# Minibinder variants against ribosomal protein uS10

The target is small ribosomal subunit protein uS10 from Lachnoclostridium phytofermentans.

Target sequence: MANQVMRITLKAYDHHLIDASAGKIIETVKKTGSKVSGPVPLPTKKEIVTVLRAVHKYKDSREQFEQRTHKRLIDIIAPTQKTVDALSRLEMPAGVYIDIKMKAK

Starting binder sequence: SRAVRELRRLAERARRAVERAPGDEEYREVHRIAERWYRRAKHRPPAALGFPLRLVEALVEFIESQ

This is the structural model for those sequences.
Amino acid sequence: MANQVMRITLKAYDHHLIDASAGKIIETVKKTGSKVSGPVPLPTKKEIVTVLRAVHKYKDSREQFEQRTHKRLIDIIAPTQKTVDALSRLEMPAGVYIDIKMKAK
Amino acid sequence: SRAVRELRRLAERARRAVERAPGDEEYREVHRIAERWYRRAKHRPPAALGFPLRLVEALVEFIESQ
């Protein structure tokens, strides 16, 4: 894995949760001696969700609220076997979605 | 469990990749990692397997793409 970069993409609706999870990954990588880049905030995906709510007696009302998918990118440069083993032991909380890709440098 | 079956299949895919490139130590290392997690997965709750499964999957996909 000496010439590879491991790219971890995190997604979550809760920015506190995603930042805590990213911090845990970065701390783990640093403890094992591998070089890490990030976390890089990526553009937030926004969705508008419209719901009907109880109306005032004089008019219909609708509520719109924004749902954001927060994204963070972490690159681990030339991860060692120690780093891979340590990462494999991590448990991520519910609500954090993880995508991992290996890239040649 | 589903995660265990996925890890077994990933280990088999890694083994086949090693057979295609038998001199490549990185391919053998990926196969050993996948086998280790397949064995561990039999004794772990499914919630503990999410990150390892994604990690092994990424490693196997990488050596297959070479």

All structures and binding effects described here are computed predictions that only experiments could confirm.

1. R36K changes a helix 2 arginine that forms a salt bridge with target D85. Against the parent sequence, here the starting binder, the mutant likely ties on predicted binding. Lysine keeps the bridge, probably because it supplies the same charge, though it also sits near the positive target R89. The swap is not kept.

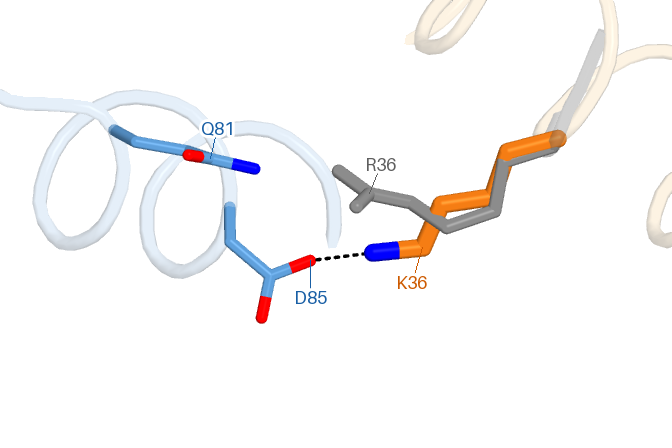
Binder swap R36K beside target Q81 and D85, with the old side chain in gray, the new one in orange and target residues in blue. Only one of the repeated predictions is pictured each time, with dashes for its possible hydrogen bonds; a bond that most other predictions lack is treated as absent in the text.

2. W37H replaces a helix 2 tryptophan that rests against target S88 and hydrogen bonds to it. Predicted binding is on par with that of the parent sequence. Histidine makes both contacts, which suggests that the large indole ring is dispensable. The parent is unchanged.

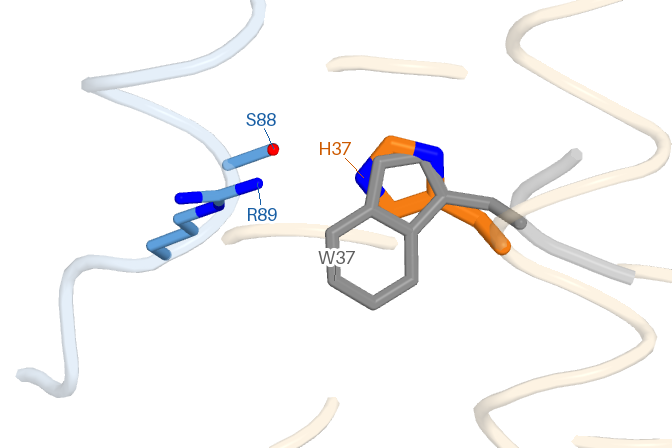
Binder swap W37H with target S88 and R89.

3. E26L removes a helix 2 glutamate that hydrogen bonds to target Q4 and the backbone of target M1. In this mutant, recognition of the target is predicted to be better. Leucine gives up both bonds and lies against M1. Nonpolar contact may be worth more here than hydrogen bonds that compete with water. The mutant becomes the parent sequence.

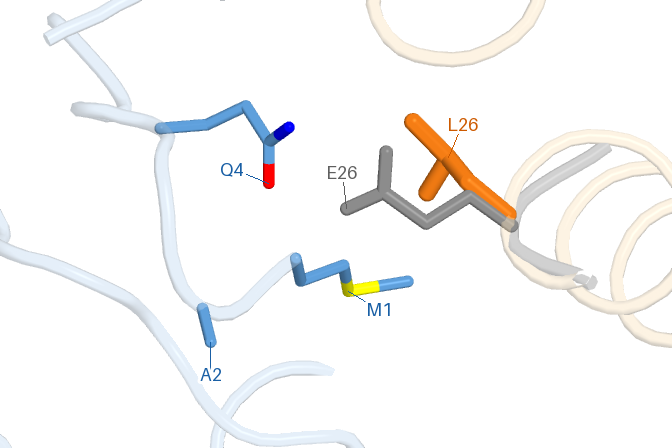
Binder swap E26L with target M1, A2 and Q4.

4. R54K alters a helix 3 arginine lying against target I100. In this model, the swap appears to leave the binder no better or worse at binding. Lysine still meets I100, presumably through a similar hydrocarbon stem, although binder L26 and F51 lose touch with target M1 and M92, respectively. R54 stays.

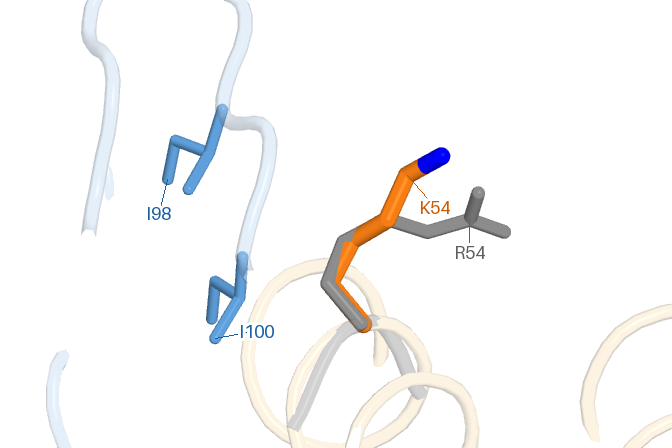
Binder swap R54K with target I98 and I100.

5. F62W enlarges a helix 3 ring that touches target Q4, M102, K103 and A104. The mutant is expected to tie with the parent sequence on binding. Tryptophan keeps Q4 and M102 but trades the other two for target M1, while binder R40 gains a salt bridge to target E91. The gains and losses may cancel, and F62 stays.

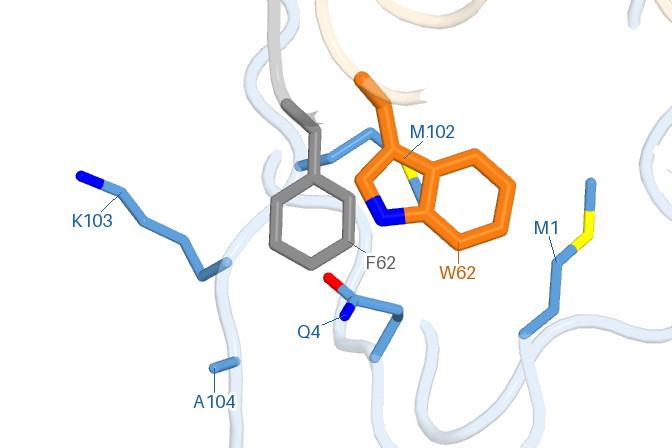
Binder swap F62W with target M1, Q4, M102, K103 and A104.

6. P52Q replaces a helix 3 proline that sits against target S88. Computed binding after the swap is about level with that of the parent sequence. Glutamine also touches S88, and nearby contacts rearrange, so the proline ring does not seem essential. The swap is dropped.

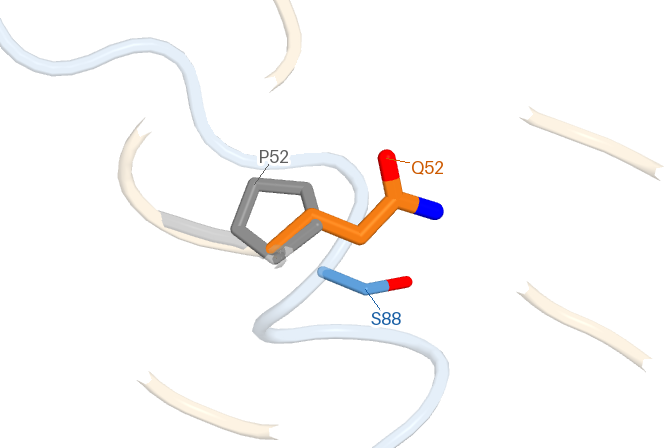
Binder swap P52Q with target S88.

7. L26F and R54K together change the binder residues touching target M1 and I100, respectively. Predicted recognition of the target is poorer than with the parent sequence. F26 only grazes target Q4 and M102, and K54 only grazes target Y97, I98 and I100. Since R54K alone is neutral, suspicion falls on the phenylalanine or on the combination. Neither swap is kept.

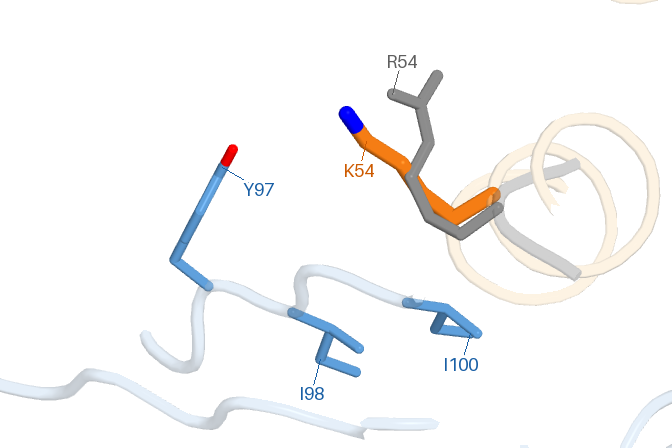
Binder swap R54K in the double mutant, with target Y97, I98 and I100.

8. R2D reverses a charge on helix 1, at a position with no lasting target contact. In the model, the mutant appears to bind about as well as the parent sequence. Aspartate does not engage the target either, which probably explains the tolerance. R2 stays.

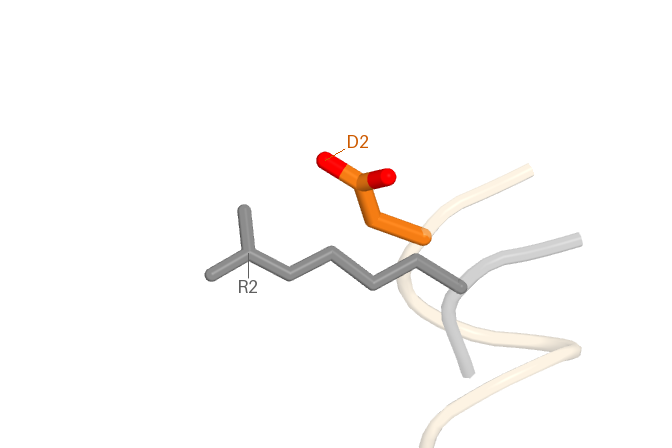
Binder swap R2D, with no target residue close enough to draw.

9. L26F, now alone, puts an aromatic ring where the helix 2 leucine meets target M1. Against the parent sequence, it probably loses on predicted binding, though this is uncertain. Phenylalanine still touches M1, so the contacts offer no clear explanation. Together with mutant 7, the result hints that leucine's smaller, branched shape fits better. L26 stays.

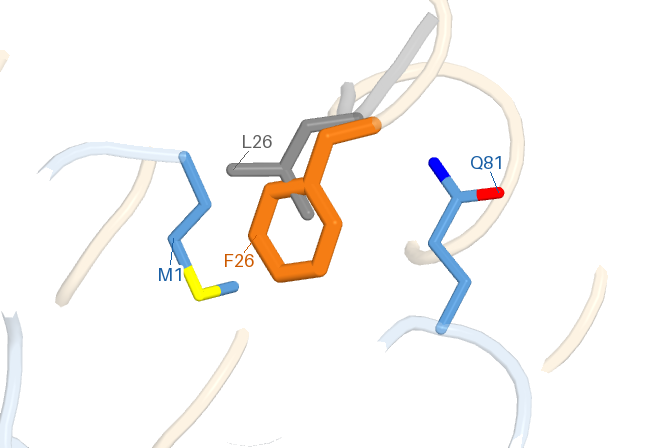
Binder swap L26F with target M1 and Q81, the old binder superimposed on the new pose.

10. R32S and L55Y change a helix 2 arginine with no stable target contact and a helix 3 leucine nestled among target M6, L87, S88 and I100. Predicted binding is far worse than that of the parent sequence. The binder can no longer be placed reliably, so new contacts cannot be read. A bulky, hydroxyl-bearing tyrosine plausibly overfills this largely nonpolar site, but neither swap is tested alone. Both are discarded.

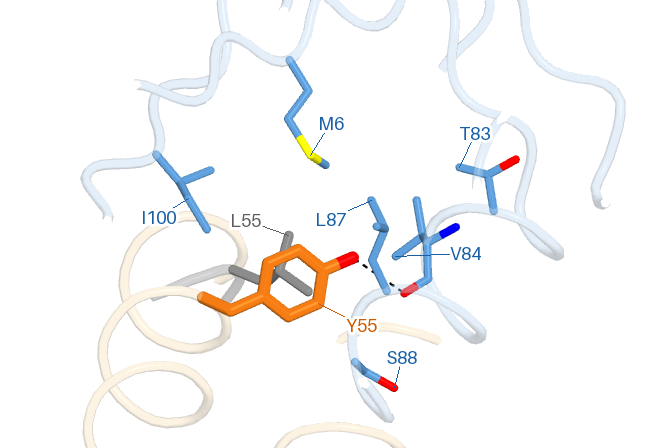
Binder swap L55Y with target M6, T83, V84, L87, S88 and I100.

11. F51L shrinks a helix 3 side chain that reaches target I25, L87, M92, I98 and I100. This mutant is predicted to recognize the target better than the parent sequence does. Leucine touches just target L90 and I98, so the extent of contact does not explain the gain. A smaller hydrophobic residue may let the helix settle with less strain. The parent now carries E26L and F51L.

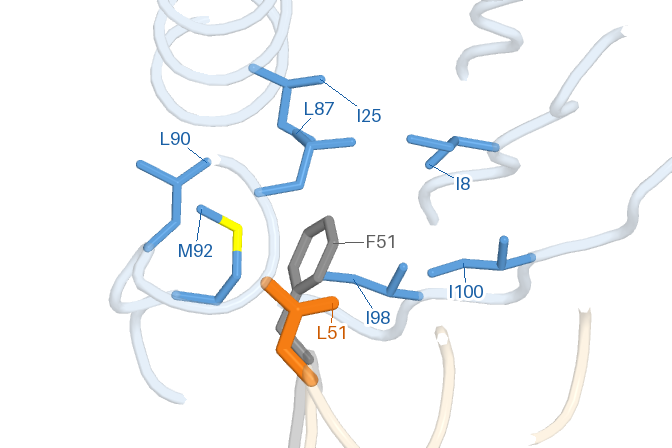
Binder swap F51L with target I8, I25, L87, L90, M92, I98 and I100.

12. F62W is made in the new parent sequence, where F62 touches target Q4, M102 and K103. In this model, the swap appears to leave the binder far worse at binding. Tryptophan retains Q4 and M102, but binder L26 and E29 lose their packing against target M1, and binder R40 loses its salt bridge to target D85. New contacts with target R89 and E91 apparently do not compensate. Given the tie in mutant 5, room for the larger ring may depend on how residue 51 seats the binder. F62 stays.

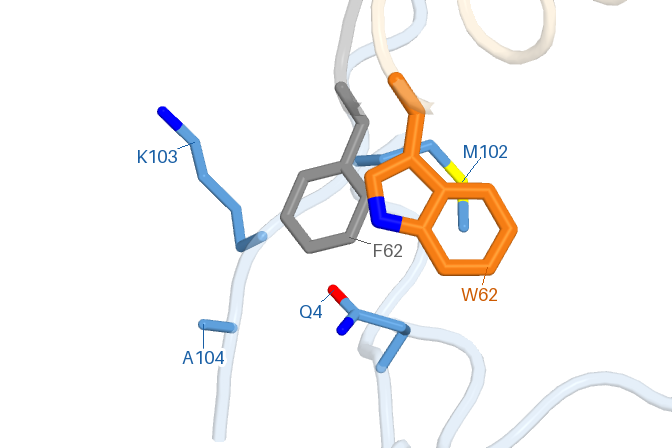
Binder swap F62W with target Q4, M102, K103 and A104.

13. L51Y replaces the helix 3 leucine that contacts target L90 and I98. Against the parent sequence, the mutant likely loses on computed binding. Tyrosine keeps those partners, adds target M92 and hydrogen bonds to the backbone of target L87. However, the binder shifts: L26 leaves target M1, W37 loses its hydrogen bond to target S88, and E29 approaches the similarly charged target D85. Accommodating the ring seems to cost more than it gains locally. L51 stays.

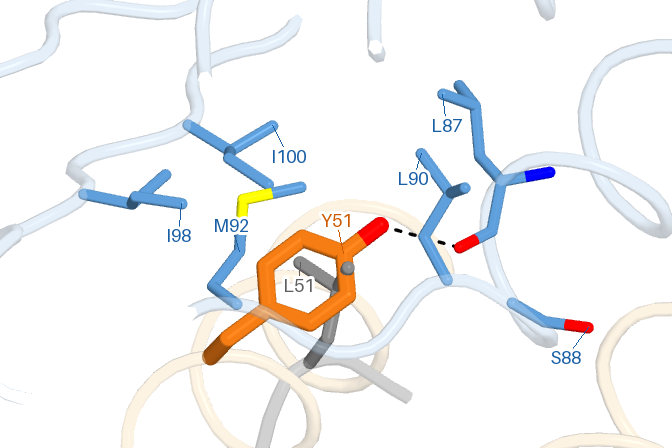
Binder swap L51Y with target L87, S88, L90, M92, I98 and I100.

14. E29A shortens a helix 2 glutamate that lies along target M1. Binding is predicted to be worse than that of the parent sequence. Alanine merely brushes target Q81, and both the W37 hydrogen bond to target S88 and the R40 salt bridge to target D85 disappear. The longer side chain may help hold helix 2 in position. E29 stays.

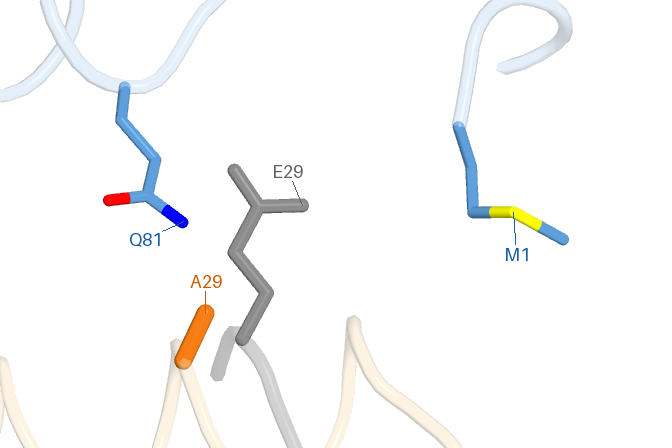
Binder swap E29A with target M1 and Q81.

15. W37Q and F62M replace two aromatics: the helix 2 tryptophan on target S88, and the helix 3 phenylalanine against target Q4, M102 and K103. Modelled recognition of the target is far better than with the parent sequence. Glutamine keeps the S88 hydrogen bond, and methionine keeps contact with Q4 and M102. Binder R40 gains a hydrogen bond to S88, binder R44 bonds to the S88 backbone, and binder L59 reaches target V84. Slimmer, flexible side chains may let the helices sit closer, though neither swap can be credited alone. Both enter the parent sequence.

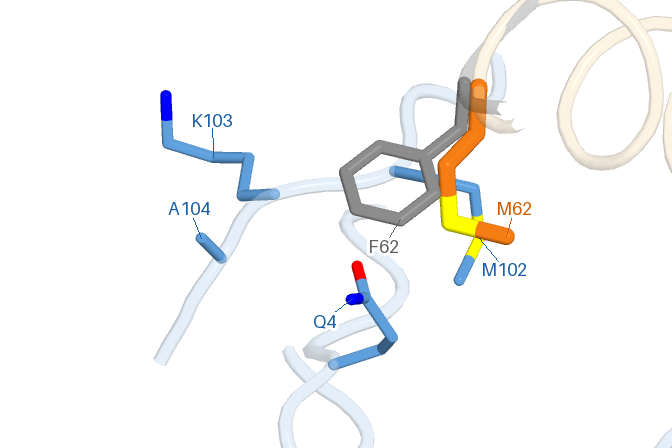
Binder swap F62M in the double mutant, with target Q4, M102, K103 and A104.

16. R36N removes the helix 2 charge that pairs with target D85 and lies near target R89. In the model, binding appears no better or worse than for the parent sequence. Asparagine scarcely reaches D85, while binder E29 gains a hydrogen bond to target Q81. Relief from repulsion by R89 may offset the lost salt bridge. R36 stays.

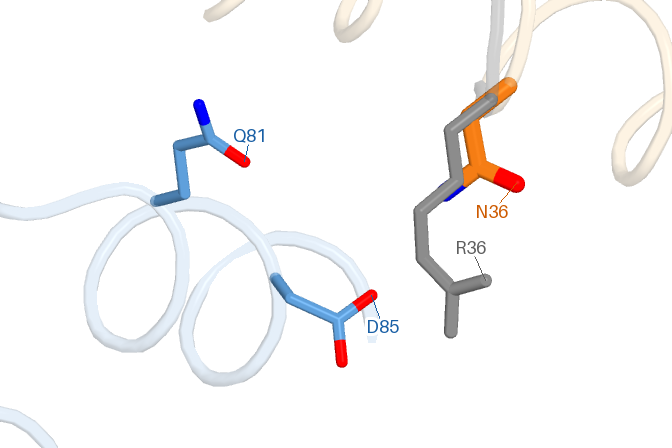
Binder swap R36N with target Q81 and D85.

17. L51F and R54Q change helix 3 residues that touch target I98 and I100, respectively. Against the parent sequence, the pair is expected to lose on binding. F51 spreads across target L87, L90, M92, I98 and I100, and Q54 touches the last two and hydrogen bonds to the I98 backbone, but binder L59 loses target V84. Mutants 11 and 13 suggest that the ring at 51 is the liability, although R54Q may contribute. Neither swap is kept.

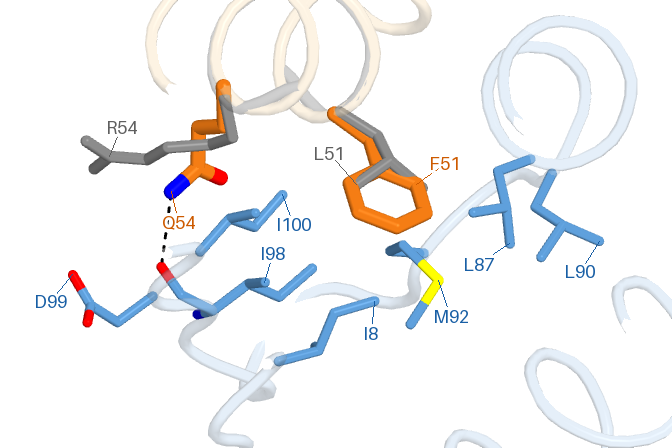
Binder swaps L51F and R54Q with target I8, L87, L90, M92, I98, D99 and I100.

The best design overall is mutant 15, which carries E26L, W37Q, F51L and F62M. Its interface is modelled with confidence, and its predicted binding is far better than that of the starting binder.

Final binder sequence: SRAVRELRRLAERARRAVERAPGDELYREVHRIAERQYRRAKHRPPAALGLPLRLVEALVEMIESQ

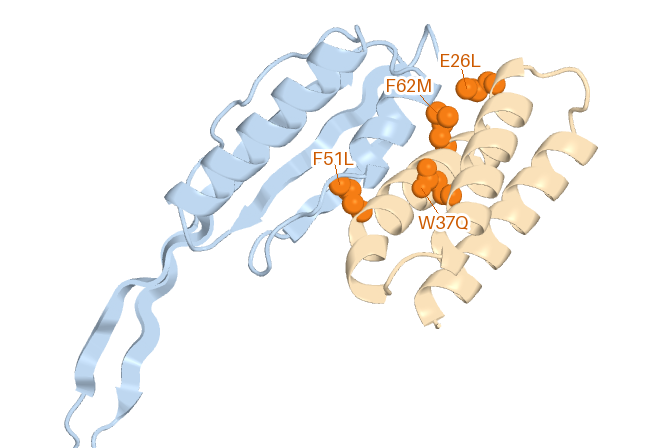
The final complex, with the target in pale blue, the binder in pale orange and side chains that differ from the start as orange spheres.

The predictions favor a binder that meets this target's nonpolar surface with medium-sized, nonaromatic side chains. On helix 3, L55 sits centrally among target M6, V84, L87, S88 and I100. Around it, binder L51 meets target I98, A58 meets target I100, and L59 and M62 cover target M102.

On helix 2, the predictions favor leucine at 26 and glutamate over alanine at 29, both beside target M1. Further along, they favor polar partners for target S88, supplied by binder Q37, R40 and the loop residue R44, with R40 also pairing with target D85. Q37 and M62 are supported only as a pair. Binder positions 2, 36, 52 and 54 tolerate the single swaps tried.

The main thing to avoid is aromatic bulk: phenylalanine or tyrosine at 51, tryptophan at 62 alongside L51, probably phenylalanine at 26, and possibly tyrosine at 55. A large ring can touch more of this target and still weaken predicted binding, apparently by disturbing the rest of the interface.